Interviewer: The target is DNA polymerase subunit beta from Desulfofervidus auxilii, possibly just one domain of it: MKKLSKKEKEKIRLYFERQPEVIVVYLFGSQCQKEIKTPNDVDLAILLKEEISLRKLLQFRAELKRIIGISNLDIVVLNNAPPLLKYEIISSGEVILVKDDNIQFKFESQSYLHFFDTHYLRKVQDNYLLSDDS

The starting design is a 65-residue minibinder: PPEEKLEELAEFLYDVAERGPGEIDEEVLERLESFAEYFEERGGEGVPEPLYQLLERMIRYARRR

The two are predicted to dock like this:
């Protein structure tokens, strides 16, 4: 498939603008990789204010597939995503929609720091203190 | 020493992130910019990528407000 046009990105933005549960939307994956000219799919990540049901998530996906006329669209919920995935999305993805700059700021800051803490060795005392208790 | 400066950066970024965006006033922005200038003078080497990216994003966020 070709990369999404500005018009297609605007359709995605407007769709989520009308969804009160959704606060931030990112485009990520092959759509955002400069070296890839013919991406395989559309990968969206959403940050939610409140939990949604699986049924609602599937409804988002189905409706967007119809609106932009594509079959390969996936939606990832960021709220409980693994640290590496959050880091990859915020560092190399494209922001489609932000309804609350403060929520975006806190989410991104915490995601960078969480990834740093889990993937770069810090000089923080940890479970080795448990061995001293014996 | 570079290691001590990285620890100082990480602690500062963690503090700003925990307090929230309302805590990014002119004084905090100046300090963020001071860190960025320090590391740019050294070519950015030795700075863990997530810390450097976060530093730059906080600066951009503060400047847009």
């Amino acid at each position: 498939m070709k990369k999404l046009s500005k018009k297609e990105k605007e359709k995605i933005r407007l769709y989520f603008e009308r969804q009160p549960e959704v606060i931030v939307v990112y485009l990520f994956g092959s759509q955002c990789q400069k070296e890839i000219k013919t991406p395989n799919d559309v990968d969206l990540a959403i940050l939610l204010k409140e939990e949604i049901s699986l049924r609602k998530l599937l409804q988002f996906r189905a409706e967007l597939k119809r609106i932009i006329g594509i079959s390969n669209l996936d939606i990832v919920v960021l709220n409980n995503a693994p640290p590496l995935l959050k880091y990859e999305i915020i560092s190399s993805g494209e922001v489609i929609l932000v309804k609350d700059d403060n929520i975006q700021f806190k989410f991104e800051s915490q995601s960078y720091l969480h990834f740093f803490d889990t993937h770069y060795l810090r000089k923080v005392q940890d479970n080795y203190l448990l061995s001293d208790d014996s | 020493p570079p290691e001590e400066k990285l620890e100082e950066l990480a602690e500062f970024l963690y503090d700003v992130a925990e307090r929230g965006p309302g805590e990014i006033d002119e004084e905090v922005l100046e300090r963020l910019e001071s860190f960025a200038e320090y590391f740019e003078e050294r070519g950015g080497e030795g700075v863990p990528e997530p810390l450097y990216q976060l530093l730059e994003r906080m600066i951009r966020y503060a400047r847009r407000r």

Where do they meet?

Designer: On a helical face of the target, where Tyr87, Phe105, Tyr112, Leu113 and Phe116 offer nonpolar surface beside polar residues such as Glu108. The binder uses mainly its third helix, with help from its first helix and loops. All structures and binding outcomes here are computed, not measured. Each variant is compared with the parent, the best design so far.

Interviewer: Could p.Leu54Ile with p.Arg57Met give the binder a tighter hold on the target?

Designer: No, a looser hold is predicted. Both sit in the binder's third helix. Ile54 keeps leucine's contacts with target Ser109, Tyr112 and Leu113. Met57 rests against target Phe105, Glu108 and Ser109, but gives up arginine's salt bridge to Glu108 and hydrogen bonds to Tyr112 and the backbone of Ile90 and Ser91. That polar loss is a likely cost, though the mutations aren't separated.

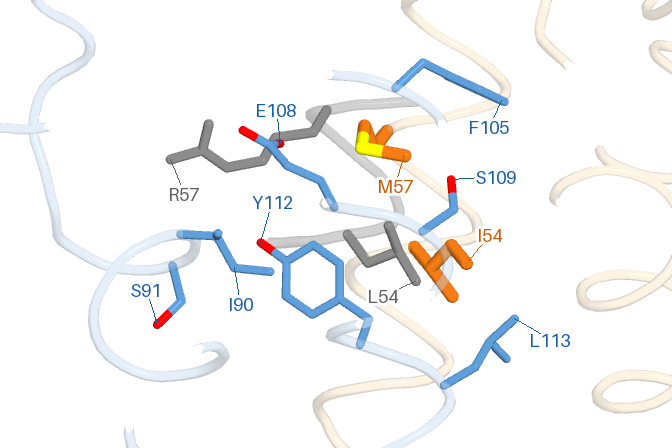
Binder p.Arg57Met and p.Leu54Ile, with old side chains gray, new ones orange, and target residues including Glu108, Tyr112 and Leu113 blue. Each close-up shows one of several predicted models, with close polar atoms joined by dashes; the text goes by what most predictions agree on, which may be fewer bonds.

Interviewer: Would the variant with p.Pro48Leu and p.Met58Ile outcompete the parent?

Designer: No, it is predicted to lose badly. In the parent, loop residue Pro48 lies against target Phe116 and Tyr120, and Met58 in the third helix meets target Phe105. The variant has no reliable docking arrangement, so I can only suggest that proline's rigidity or methionine's reach is missed.

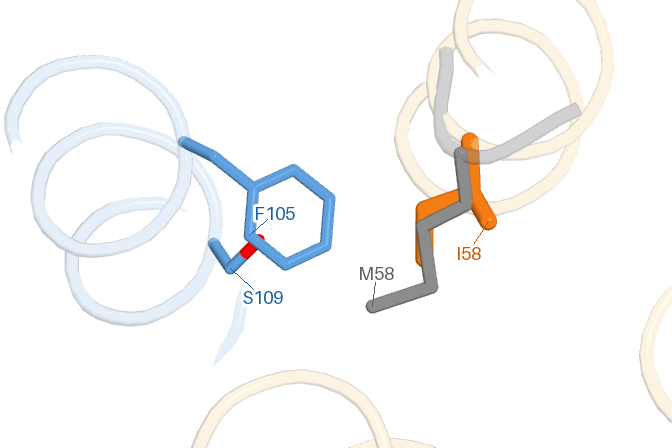
Binder p.Met58Ile with target Phe105 and Ser109.

Interviewer: Which direction does affinity move with p.Val16Ile and p.Ile24Thr?

Designer: Sharply downward, in the prediction. Ile16 in the first helix settles against target Phe105, which valine only grazes. But the smaller, more polar Thr24 loses the loop's contact with that ring, and binder Pro50 leaves target Phe116 and Tyr120. Position 24 may need a larger hydrophobic group.

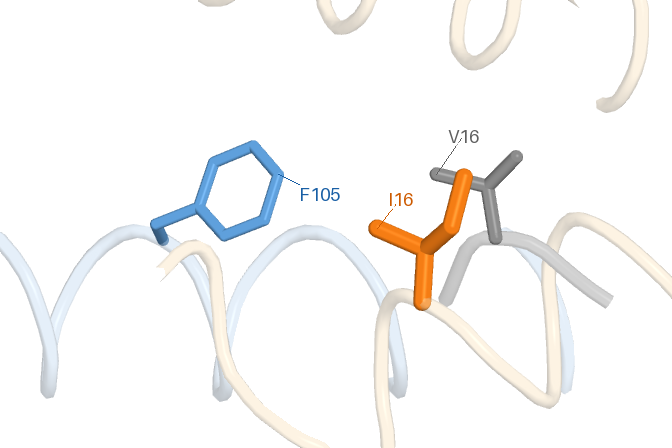
Binder p.Val16Ile with target Phe105.

Interviewer: Could p.Val16Gly with p.Arg57Ile tighten the hold?

Designer: No, the modelled hold is far looser, with no dependable placement on the target. Glycine removes the side chain near target Phe105 and tends to destabilize helices, while isoleucine cannot make arginine's polar bonds. Either could contribute.

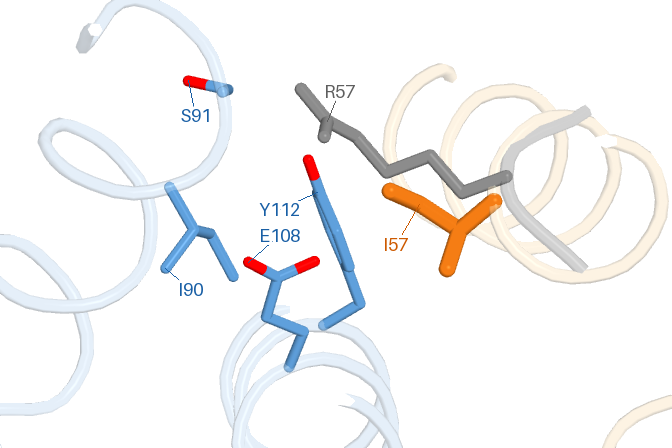
Binder p.Arg57Ile with target Ile90, Ser91, Glu108 and Tyr112.

Interviewer: Would a variant with p.Tyr14Arg and p.Gln53Leu outcompete the parent?

Designer: Yes, the prediction says it would, so it becomes the parent. Arg14 in the first helix keeps tyrosine's contact with target Leu113 and adds a salt bridge to Asp117. In the third helix, Leu53 trades glutamine's hydrogen bond to target Tyr87 for packing against that ring, and still meets Tyr112. Binder Glu49 now hydrogen-bonds to Tyr87, while Pro50 leaves target Tyr120. Both charge pairing and nonpolar packing may help.

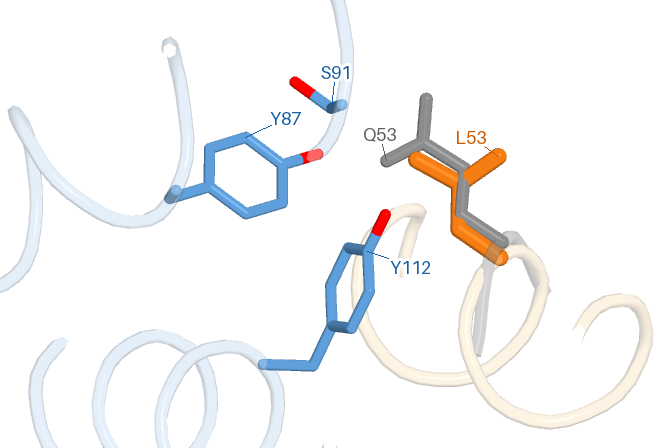
Binder p.Gln53Leu with target Tyr87, Ser91 and Tyr112.

Interviewer: Where does affinity go with p.Leu13Trp and p.Arg14Tyr?

Designer: Steeply downward in the model, and no convincing complex emerges. Tyrosine cannot keep the salt bridge to target Asp117, yet the starting design docks with Tyr14. That casts suspicion on the bulky tryptophan, which may not fit where binder Leu13 just brushes target Leu113.

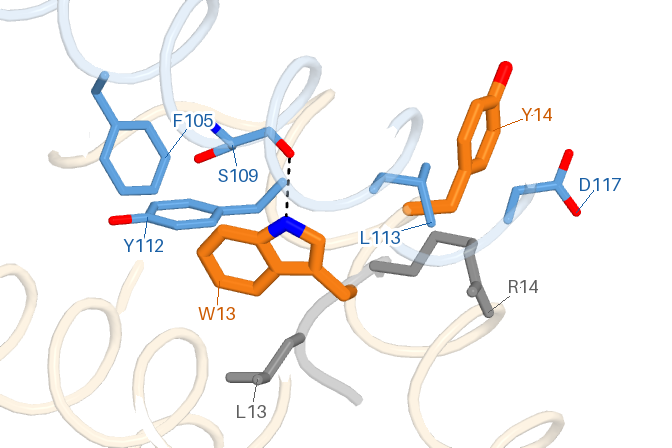
Binder p.Leu13Trp and p.Arg14Tyr with target residues including Tyr112, Leu113 and Asp117.

Interviewer: Could p.Gly20Met and p.Leu51Ile give a tighter hold?

Designer: No, a looser one is expected. Gly20, in a loop, has little contact, whereas Met20 lies on target Phe105 and makes a backbone hydrogen bond to Lys106. Neighboring binder Pro21 loses Phe105, however. In the third helix, Ile51 meets target Phe116 as leucine does, and Pro50 regains target Tyr120. These contacts don't readily explain the decline.

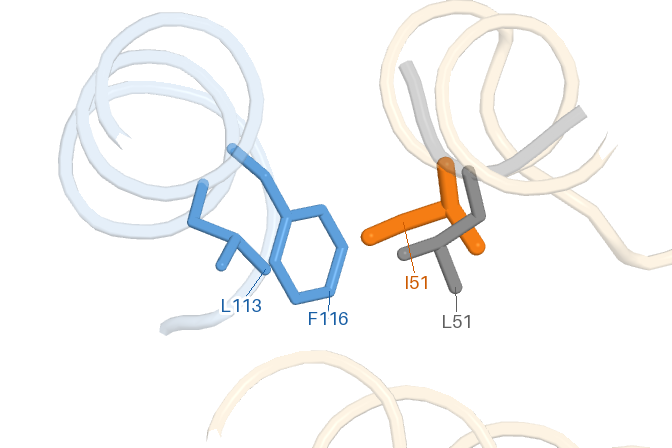
Binder p.Leu51Ile with target Leu113 and Phe116.

Interviewer: Would the variant with p.Glu3Trp and p.Arg57Ile beat the parent to the target?

Designer: No, it is predicted to lose. Glu3 in the first helix merely skims target Tyr120, while Trp3 reaches Val124, Gln125 and Tyr128. Binder Pro50 also regains Tyr120. But Ile57 only rests on target Tyr112, without arginine's bonds to Ile90, Glu108 and Tyr112. Extra contact at the edge apparently cannot replace that network.

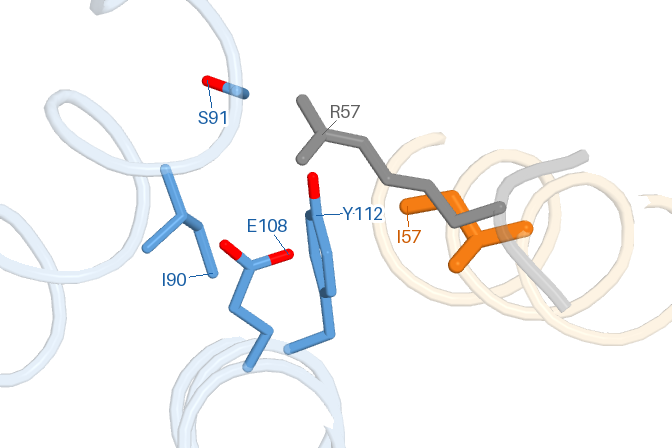
Binder p.Arg57Ile with target Ile90, Ser91, Glu108 and Tyr112.

Interviewer: Which way does affinity move with p.Pro21Ile and p.Tyr61Val?

Designer: Upward, as modelled, and both mutations are carried forward. Loop residue Ile21 keeps proline's packing with target Asn102 and Phase105's ring, drops Lys106, and adds a backbone hydrogen bond to Asn102. Unlike proline, it has a backbone NH to offer, which may help. Val61 in the third helix gives up tyrosine's contact with Phe105. Binder Ala10 also loses target Phe116, and Arg57 loses its hydrogen bonds to target Ile90 and Tyr112, so contacts explain the gain only partly.

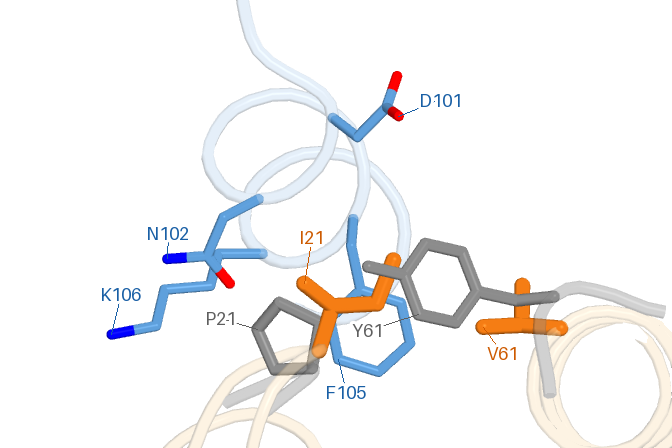
Binder p.Pro21Ile and p.Tyr61Val with target Asp101, Asn102, Phe105 and Lys106.

Interviewer: Could p.Glu18Tyr with p.Leu54Met strengthen the hold?

Designer: No, the computed hold is much weaker. Tyr18 in the first helix loses glutamate's backbone hydrogen bond to target Lys106, and removes a negative charge near that lysine. Met54 keeps leucine's partners, target Ser109, Tyr112 and Leu113, but may fit them less snugly.

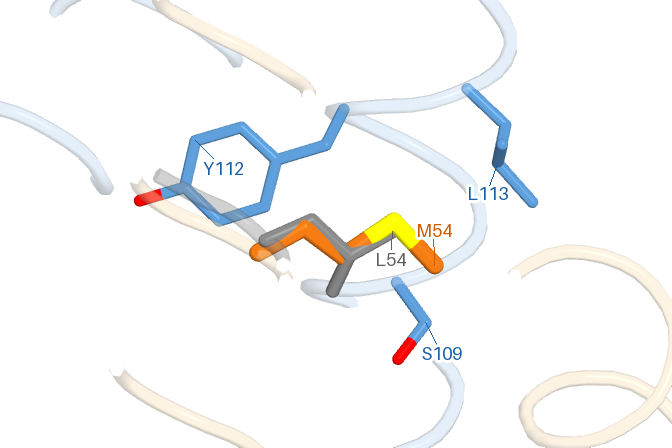
Binder p.Leu54Met with target Ser109, Tyr112 and Leu113.

Interviewer: Would a variant with p.Ala10Val and p.Leu54Thr outcompete the parent?

Designer: No, it is expected to lose heavily. Val10 in the first helix packs against target Phe116, which alanine hardly reaches. Thr54, though, keeps only target Ser109, losing Tyr112 and Leu113, and binder Leu53 comes off target Tyr87. Threonine is probably too short and polar for this central spot.

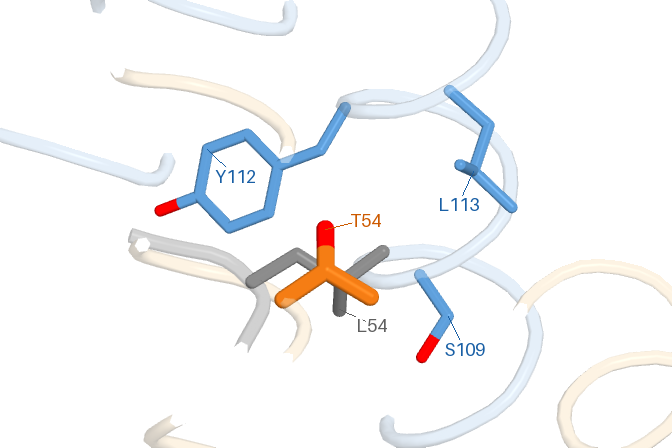
Binder p.Leu54Thr with target Ser109, Tyr112 and Leu113.

Interviewer: How does affinity shift with p.Leu51Asn and p.Leu53Met?

Designer: Far downward, by prediction. Polar Asn51 retains little of leucine's contact with target Phe116. Met53 keeps target Tyr112 but exchanges Tyr87 for Ser91, and binder Pro50 loses Tyr112. I infer that the third helix covers these aromatic rings less well.

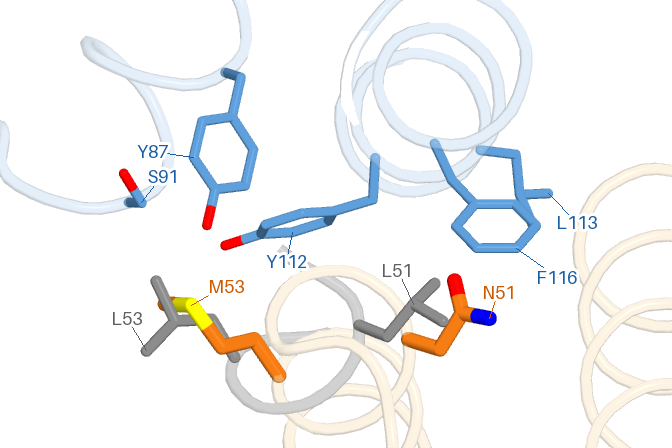
Binder p.Leu53Met and p.Leu51Asn with target residues including Tyr87, Tyr112 and Phe116.

Interviewer: Could p.Ala17Asn and p.Leu54Ile make the hold tighter?

Designer: No, it is predicted to be far looser. Asn17 hydrogen-bonds to target Ser109, where the first helix's alanine makes only light contact, and the binder shifts. Ile54 keeps target Tyr112 but trades Ser109 and Leu113 for Ile90. Binder residues 10 and 13 gain packing, while Ile21, Pro48 and Glu49 lose links to target Asn102, Phe116 and Tyr87, respectively. Ile54 keeps leucine's contacts in the earlier variant, so crowding by asparagine may drive the shift.

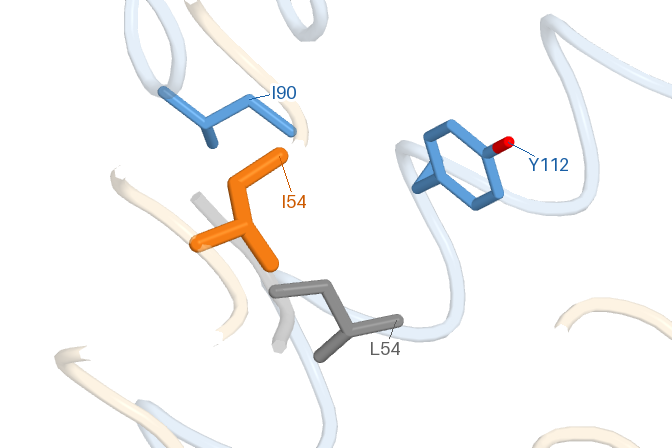
Binder p.Leu54Ile with target Ile90 and Tyr112, the old binder laid onto the new pose.

Interviewer: Would the variant with p.Ala10Ile and p.Ile24Leu outcompete the parent?

Designer: Yes, in the model it would, and it takes over as parent. Ile10 extends to target Phe116, and Leu24 preserves the loop's contact with target Phe105. Binder Val16 now meets Phe105 too, and Arg57 recovers its hydrogen bond to the target's Ile90 backbone, though Pro50 loses target Tyr112. Fuller coverage of the phenylalanines plausibly helps, but neither mutation can take the credit alone.

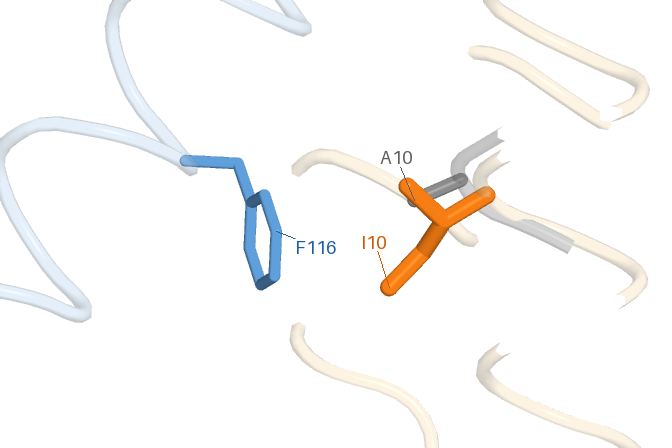
Binder p.Ala10Ile with target Phe116.

Interviewer: Which direction does affinity take with p.Glu3Ala and p.Glu41Arg?

Designer: Neither; predicted affinity stays about level, and the parent stays. These positions, in the first and second helices, make no lasting target contact before or after, which probably explains why their charges matter little.

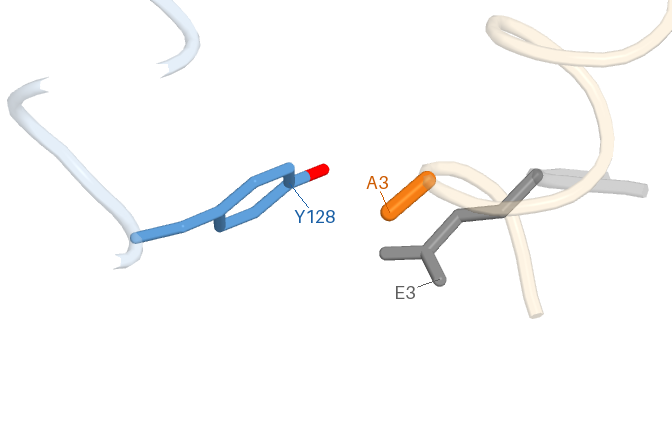
Binder p.Glu3Ala with target Tyr128.

Interviewer: Could p.Leu13Met with p.Gly44Arg give a tighter hold?

Designer: No, the modelled hold stays similar, so neither is kept. Met13 brushes target Leu113 just as leucine does, and loop position 44 has no persistent target contact with either side chain.

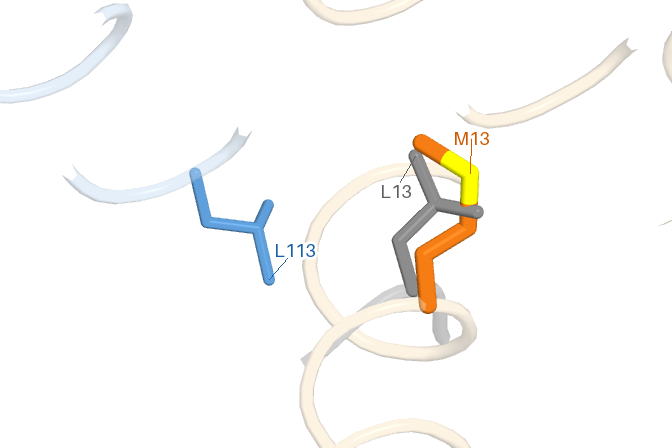
Binder p.Leu13Met with target Leu113.

Interviewer: Which design comes out best overall?

Designer: The one carrying p.Ala10Ile, p.Tyr14Arg, p.Pro21Ile, p.Ile24Leu, p.Gln53Leu and p.Tyr61Val. It is predicted to bind far better than the start, with a confidently modelled interface.

Its sequence is: PPEEKLEELIEFLRDVAERGIGELDEEVLERLESFAEYFEERGGEGVPEPLYLLLERMIRVARRR

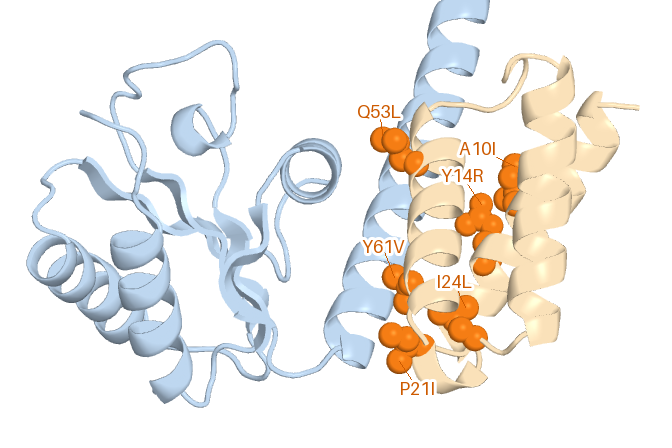
The whole final complex, with the target pale blue, the binder pale orange, and side chains that differ from the start as orange spheres.

Interviewer: What does this target want from a binder?

Designer: The predictions favor hydrophobic coverage of its aromatic rings. Binder Leu54 sits centrally against target Ser109, Tyr112 and Leu113, with Leu53 on Tyr87 and Tyr112. Binder Ile10, Pro48, Pro50 and Leu51 cover target Phe116, while binder Val16, Ile21, Leu24 and Met58 surround target Phe105.

They also favor well-placed polar partners. Binder Arg57 engages target Glu108, Tyr112 and the Ile90 backbone, Arg14 pairs with target Asp117, and Glu49 bonds to target Tyr87. The backbone at binder positions 18 and 21 bonds to target Lys106 and Asn102.

The mutations come in pairs, so individual blame is uncertain, but every variant replacing Leu54 or Arg57 is predicted to bind worse. The models also argue against small polar side chains at binder positions 24 and 51, tryptophan at 13, and possibly extra bulk at 17.